An antibody against a Bacillales Tudor domain-containing protein

A tyrosine on one of the target's strands sat between the two chains of the starting antibody, which met both its side chain and its backbone. The target was a Tudor domain-containing protein from Bacillales, possibly just one domain of it, and the binder was an antibody Fv. All structures and outcomes here were predicted by a model, and none was measured.

The target sequence: MRTVFLHLHDSGQANWNNVYFDFERIPVVGEYVGIKSDGDWYKVEMVVHTPFSKGMCAEVYAVKVDSQKEVKKKLDTAKSGVSFQ

The starting antibody: VH: DVQLQESGPSLVKPSQTLSLTCSVTGDSVTNDHWSWIRKFPGNRLEYMGYVSYRGNAKYNPSLKSRISITRDTSKNQYYLDLNSVTTEDTATYYCANLLENYWGQGTLVTVSA VL: DIVLTQSPATLSVTPGNSVSLSCRASQSVYRNLHWYQQKSHESPRLLIKYASRRESGIPSRFRGRGRGTRFRLSINSVETEDFGMYFCQQHYNPLATFGGGTKLEIK

Co-folded model of the target and the binder:
Amino acid sequence: MRTVFLHLHDSGQANWNNVYFDFERIPVVGEYVGIKSDGDWYKVEMVVHTPFSKGMCAEVYAVKVDSQKEVKKKLDTAKSGVSFQ
Amino acid sequence: DVQLQESGPSLVKPSQTLSLTCSVTGDSVTNDHWSWIRKFPGNRLEYMGYVSYRGNAKYNPSLKSRISITRDTSKNQYYLDLNSVTTEDTATYYCANLLENYWGQGTLVTVSA
Amino acid sequence: DIVLTQSPATLSVTPGNSVSLSCRASQSVYRNLHWYQQKSHESPRLLIKYASRRESGIPSRFRGRGRGTRFRLSINSVETEDFGMYFCQQHYNPLATFGGGTKLEIK
Repeated sequence: MRTVFLHLHDSGQANWNNVYFDFERIPVVGEYVGIKSDGDWYKVEMVVHTPFSKGMCAEVYAVKVDSQKEVKKKLDTAKSGVSFQ
Repeated sequence: DVQLQESGPSLVKPSQTLSLTCSVTGDSVTNDHWSWIRKFPGNRLEYMGYVSYRGNAKYNPSLKSRISITRDTSKNQYYLDLNSVTTEDTATYYCANLLENYWGQGTLVTVSA
Repeated sequence: DIVLTQSPATLSVTPGNSVSLSCRASQSVYRNLHWYQQKSHESPRLLIKYASRRESGIPSRFRGRGRGTRFRLSINSVETEDFGMYFCQQHYNPLATFGGGTKLEIK
């Protein structure tokens, strides 16, 4: 388990919720994190690795997204990206 | 290894500012978040606040604007200033790094006329 | 503010018996709940981190469990060296908070 300092916010707002959370690995940019099963998803925008700290391994910045819209967008993008060849 | 040592006065008069220093050896104050915590005579612990590795501070709301936590990276020290103290601020004060589990030995500060 | 409520305030036990201490959080702290022991004239000693992970060098008679808002610390077969104060502490919020403590004393 790796301790991450997680910074969550709403789009276009400076309403950061800053929390420590354990992950099996550091989330990467473009992934989604959810900290509770019935809660919002947050899309990772930035990862700052903190190798100088022994207590945490990274800071992760993520923005709230609508999970259903994100899933639909990903599926639609995959279909539209199909090559004719 | 890493050692934290509190220093400062053991007696402060009411209405004055309590000022403490934490000297850190074996690690840099720029490497993590560094905290002040106090224990009251009734054995209650209170988290006072921290200064981040970037130099920004966050404080317990119950201390409002009375508290200031700062650091001096060239001396590898960080500081507590608590303004307008009363006898209710009598406590043992600890510097600590909770993420890495480092604690100072603690220093008793008595606020008395 | 995340408030941690510990119970009981005092727990009297004969060495060799087992005890369980409770900590309740005012909101979910997930697993980011830690247990400390503090003896007279000493700094707090970390026993359990993240609800259930014993810190290095902590005897196996100390066991933690729970998640969310309800947590317990168990001490099987209490030894004379175990008497003192026990605190839970959340660090989900970067401004940590401590519980009011449980005093473990000899019966």

Numbering runs sequentially along each chain. That tyrosine was target Tyr20. The light chain covered its strand, while the heavy chain reached over to the target loop from Phe52 to Met56. Each variant was built on the best design so far, the template, and compared with it.

We began with heavy-chain Asp32→Glu + Glu100→Arg. Asp32, in CDR-H1, hydrogen-bonded to target Ser53, and Glu100, in CDR-H3, lay against target Lys54 and bonded to its backbone. Predicted binding was stronger, and the pair entered the template. Glu32 kept the Ser53 bond and added bonds to the backbone of Lys54 and Gly55, while Arg100 rested along those same residues. A fuller grip on this loop may have outweighed the loss of heavy-chain His33's bond to target Tyr20 and heavy-chain Arg54's salt bridge to target Glu59. Neither mutation could be credited alone.

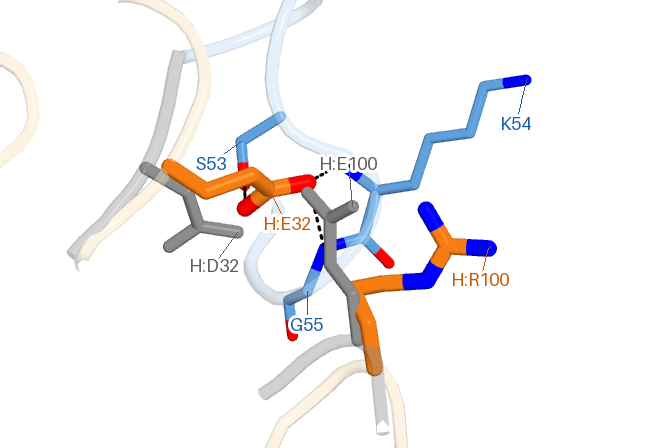
Heavy-chain Asp32→Glu + Glu100→Arg beside target Ser53, Lys54 and Gly55, with old side chains gray, new ones orange and target residues blue. Only one of the repeated predictions is pictured each time, with dashes for its possible hydrogen bonds; the discussion ignores those that don't recur across predictions.

Heavy-chain Glu32→Gly removed the side chain from the residue bonded to target Ser53, Lys54 and Gly55. This was predicted to destabilize the complex. Glycine only grazed Ser53, and although heavy-chain His33 gained contact with target Phe5 and Tyr20, that apparently did not replace a carboxylate accepting hydrogen bonds from the loop.

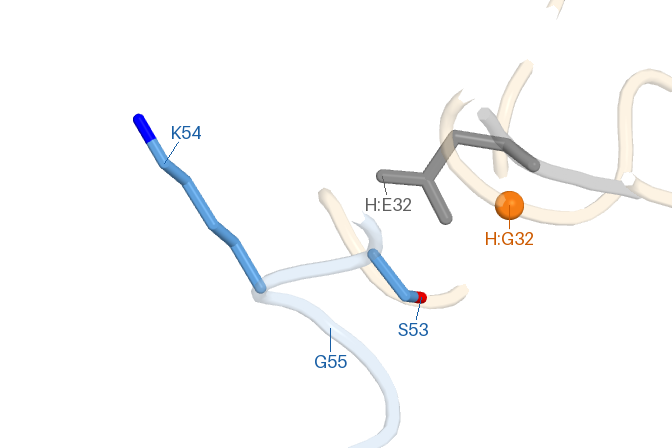
Heavy-chain Glu32→Gly with target Ser53, Lys54 and Gly55.

Heavy-chain Lys58→Arg changed a CDR-H2 residue that had no consistent contact with the target. Predicted binding was about the same, and lysine stayed. The arginine just brushed target Asn18, so this was probably a like-for-like exchange at the rim.

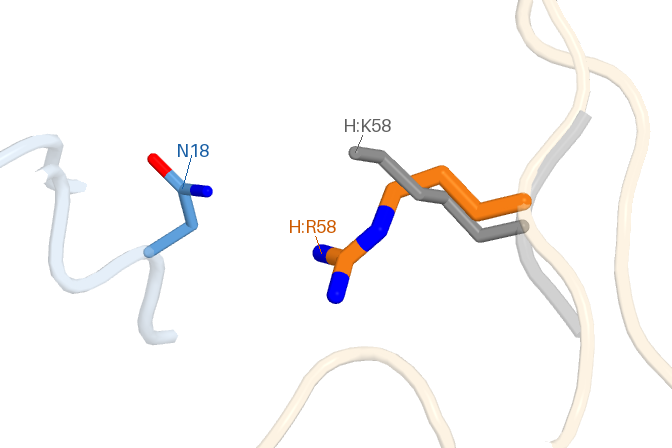
Heavy-chain Lys58→Arg near target Asn18.

Next came heavy-chain Glu32→Asp + light-chain Tyr92→Phe. Glu32 held the target's Ser53 loop, while Tyr92, in CDR-L3, leaned on target Val19 and Phe21 and made a backbone-to-backbone hydrogen bond with Tyr20. Predicted binding was much weaker. Yet both replacements kept those contacts. Elsewhere, light-chain Pro94 lost touch with target Tyr20 as heavy-chain His33 regained its bond to it. The contacts did not explain so large a drop, and either mutation could have been responsible.

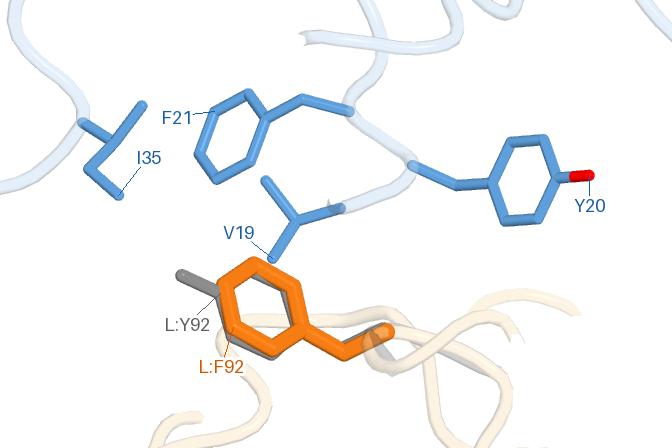
Light-chain Tyr92→Phe with target Val19, Tyr20, Phe21 and Ile35.

Light-chain Tyr92→Arg, on its own, put a flexible, charged side chain where the ring had met target Val19 and Phe21. The model predicted weaker binding. Arginine retained Val19 and the backbone bond but lost Phe21, and light-chain Pro94 again parted from target Tyr20. A charged group was plausibly a poor partner for this hydrophobic patch.

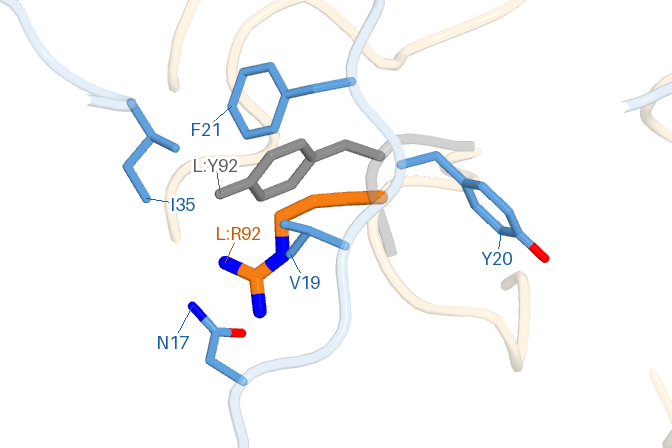
Light-chain Tyr92→Arg with target Asn17, Val19, Tyr20, Phe21 and Ile35.

In CDR-L2, light-chain Tyr50→Asn replaced a residue that hydrogen-bonded to target Thr3 and rested against Asp22. The mutation was predicted to stabilize the complex and was carried forward. Asn50 gave up Thr3 and hydrogen-bonded to Asp22, heavy-chain Arg54 recovered its salt bridge to target Glu59, and light-chain Pro94 lost contact with target Tyr20. A small amide may suit a neighboring carboxylate better than a bulky ring does, although neither new bond persisted reliably in later models.

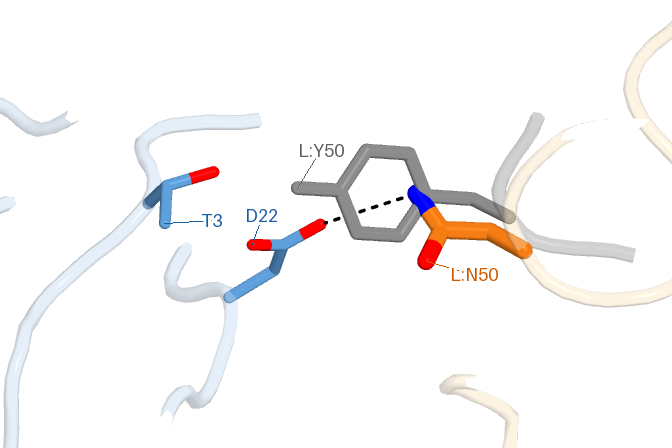
Light-chain Tyr50→Asn with target Thr3 and Asp22.

Heavy-chain Asn31→Val altered the CDR-H1 residue lying against target Phe52. Binding was predicted to be far weaker. Valine touched Phe52 too, so the contacts offered no explanation. Perhaps its branched, nonpolar side chain suited the antibody's loop poorly, even beside an aromatic partner.

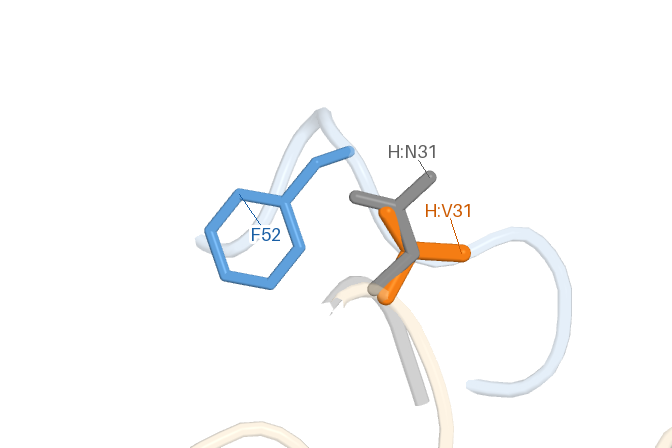
Heavy-chain Asn31→Val against target Phe52.

With light-chain Pro94→Glu we returned to CDR-L3, where the proline sat against target Phe5 and Asn18. Predicted binding strengthened, and Glu94 joined the template. It kept both contacts and bonded to Asn18 through its backbone as well as its side chain. Proline has no backbone NH to donate, so replacing it probably allowed the backbone pairing, while the carboxylate supplied an acceptor.

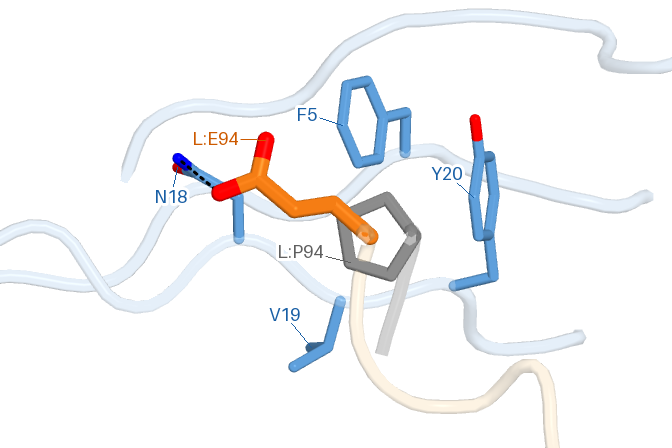
Light-chain Pro94→Glu with target Phe5, Asn18, Val19 and Tyr20.

Heavy-chain Tyr53→Arg + light-chain Asn32→Gln changed both sides of the site. Tyr53, in CDR-H2, spread across target Thr50, Phe52, Met56 and Glu59 and hydrogen-bonded to the last. Asn32, in CDR-L1, bonded to the backbone of target Tyr20. Together the mutations were predicted to destabilize the complex. Arg53 formed a salt bridge with Glu59 and kept Phe52 but lost Thr50 and Met56, while Gln32 merely skimmed the strand. Either loss might have outweighed the salt bridge and the return of light-chain Asn50's bond to target Asp22.

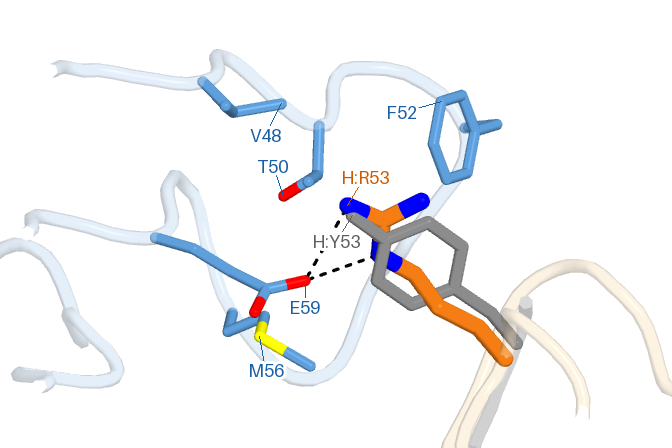
Heavy-chain Tyr53→Arg with target Val48, Thr50, Phe52, Met56 and Glu59.

Light-chain Asn32→Ile + Glu94→Leu put hydrophobic side chains in place of those bonded to the target's Tyr20 backbone and Asn18. Predicted binding fell sharply. Ile32 scarcely reached Tyr20 and Phe21, and Leu94 kept the packing and backbone pairing but could make no side-chain hydrogen bond. Losing polar anchors along the strand was the likely cost, though each mutation's share was unknown.

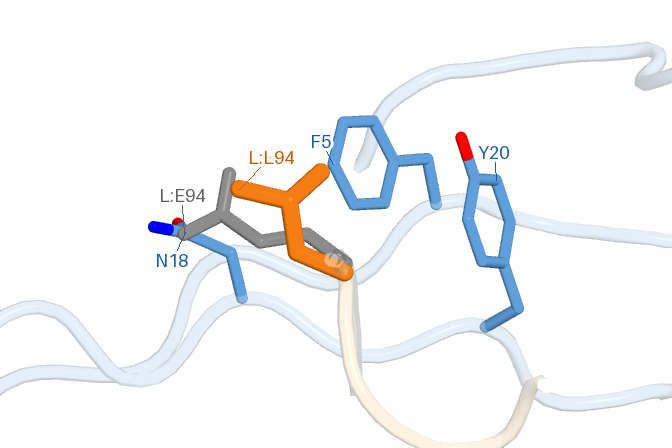
Light-chain Glu94→Leu with target Phe5, Asn18 and Tyr20.

In heavy-chain Arg100→Gly + light-chain Arg53→Thr, the first arginine had lain along target Lys54 and Gly55, while the second, in CDR-L2, had no lasting target contact in the template. This variant was predicted to destabilize the complex severely. Neither new residue held the target, and the pose shifted. Heavy-chain Gly26, His33 and Leu98 gained contacts, while heavy-chain Tyr53 lost target Thr50, light-chain Tyr30 lost target Ile35 and light-chain His91 lost target Tyr20. Arg100 may have braced the arrangement, but it was not tested alone.

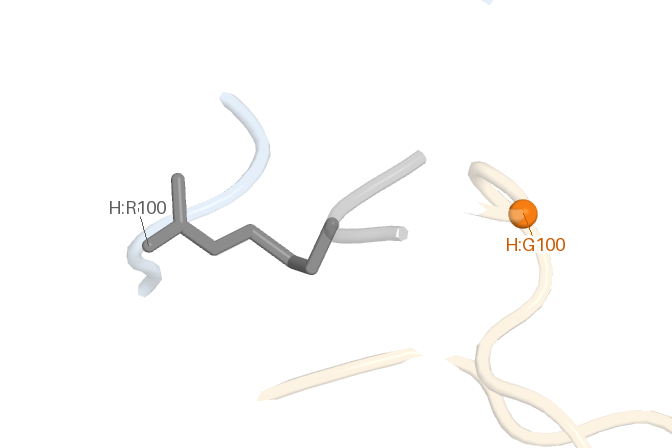
Heavy-chain Arg100→Gly, with the old binder laid onto the new pose and no target residue close enough to draw.

Light-chain Tyr92→Glu brought an acid to the position that touched target Val19 and Phe21 and paired with the Tyr20 backbone. Weaker binding was predicted. All those contacts survived, so they did not account for the result. As with arginine, placing charge against hydrophobic side chains may have carried a cost.

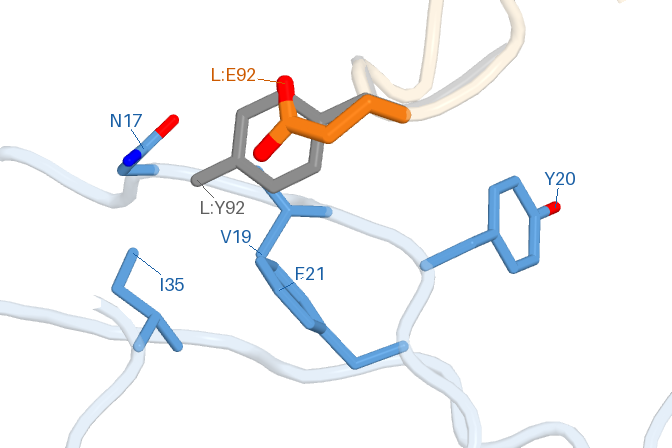
Light-chain Tyr92→Glu with target Asn17, Val19, Tyr20, Phe21 and Ile35.

Heavy-chain Tyr50→Trp enlarged a CDR-H2 ring that only glanced off target Phe5. Predicted binding was essentially unchanged, and the template kept its tyrosine. Tryptophan did settle against Phe5, but the added contact apparently brought no net benefit.

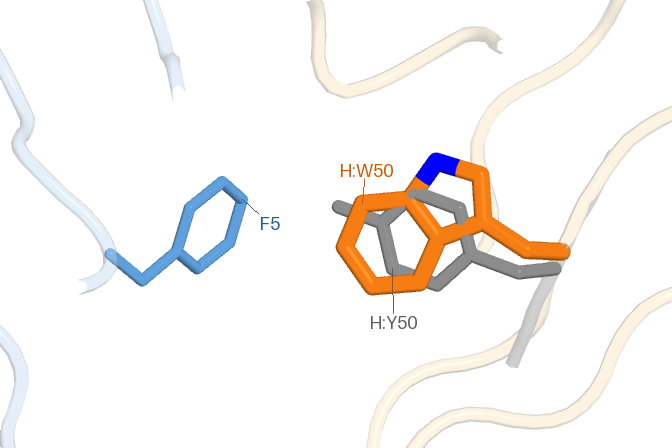
Heavy-chain Tyr50→Trp beside target Phe5.

Light-chain Glu94→Ser shortened the residue that touched target Phe5 and bonded to Asn18. The complex was predicted to be less stable. Serine preserved the packing and the backbone pairing but lost the side-chain bond, as leucine had. This suggested that glutamate's carboxylate contributed beyond simply replacing proline.

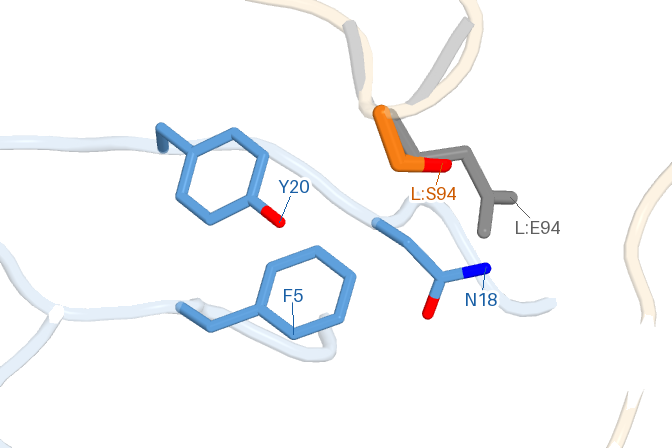
Light-chain Glu94→Ser with target Phe5, Asn18 and Tyr20.

Heavy-chain Arg100→Glu + light-chain Tyr30→Leu changed the residue along target Lys54 and Gly55 and the CDR-L1 ring against target Phe21 and Ile35. Predicted binding came out weaker. Glu100 kept its neighbors and added a bond to the Gly55 backbone, whereas Leu30 lost Ile35, and light-chain Tyr92 slipped off target Phe21. Thinner cover of the hydrophobic patch was a plausible cause, but the charge reversal could also have mattered.

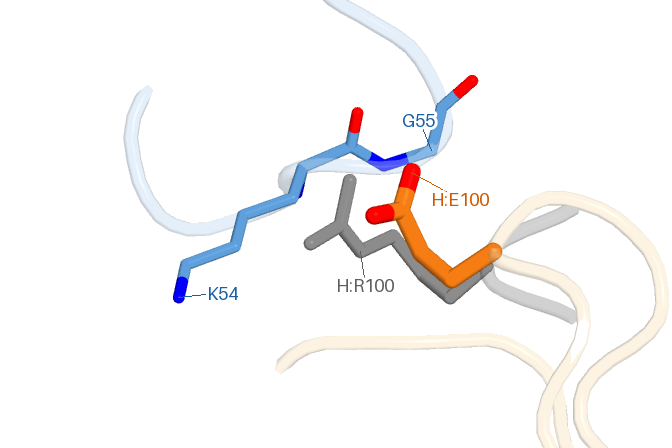
Heavy-chain Arg100→Glu with target Lys54 and Gly55.

The best design overall thus carried heavy-chain Asp32→Glu + Glu100→Arg and light-chain Tyr50→Asn + Pro94→Glu. Its predicted binding was far stronger than that of the starting antibody, and its interface was modelled with confidence.

The final antibody: VH: DVQLQESGPSLVKPSQTLSLTCSVTGDSVTNEHWSWIRKFPGNRLEYMGYVSYRGNAKYNPSLKSRISITRDTSKNQYYLDLNSVTTEDTATYYCANLLRNYWGQGTLVTVSA VL: DIVLTQSPATLSVTPGNSVSLSCRASQSVYRNLHWYQQKSHESPRLLIKNASRRESGIPSRFRGRGRGTRFRLSINSVETEDFGMYFCQQHYNELATFGGGTKLEIK

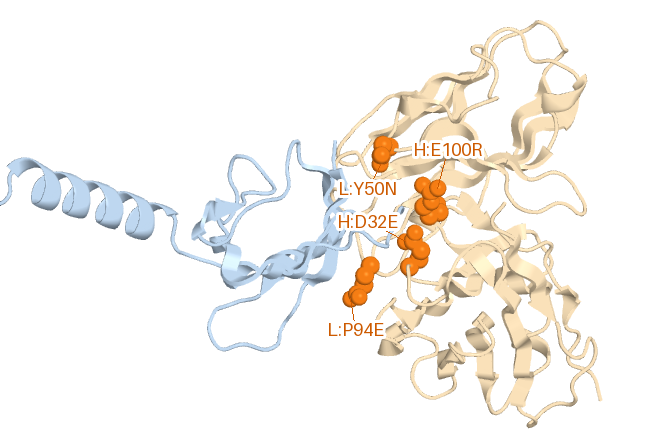
The final complex, with the target pale blue, the antibody pale orange and side chains that differ from the start as orange spheres.

So what did this target want? Along its central strand, the predictions favored polar partners: light-chain Glu94 for target Asn18, light-chain Asn32 for the Tyr20 backbone, and a small amide at light-chain position 50 near target Asp22. Over target Val19, Phe21 and Ile35 they favored light-chain Tyr92 and Tyr30, while light-chain His91 and heavy-chain Leu99, never varied, flanked target Tyr20. At the target's Phe52 loop they favored heavy-chain Asn31, an acid at heavy-chain position 32, and the broad ring of heavy-chain Tyr53, with heavy-chain Arg100 alongside. The evidence for both chains' residues was least direct for light-chain Tyr30 and Asn32 and heavy-chain Tyr53 and Arg100, which changed only in pairs.

The predictions argued against charge at light-chain position 92, valine at heavy-chain position 31, and side chains unable to keep the hydrogen bonds of heavy-chain Glu32 or light-chain Glu94. Extra bulk at heavy-chain positions 50 and 58 earned no predicted gain.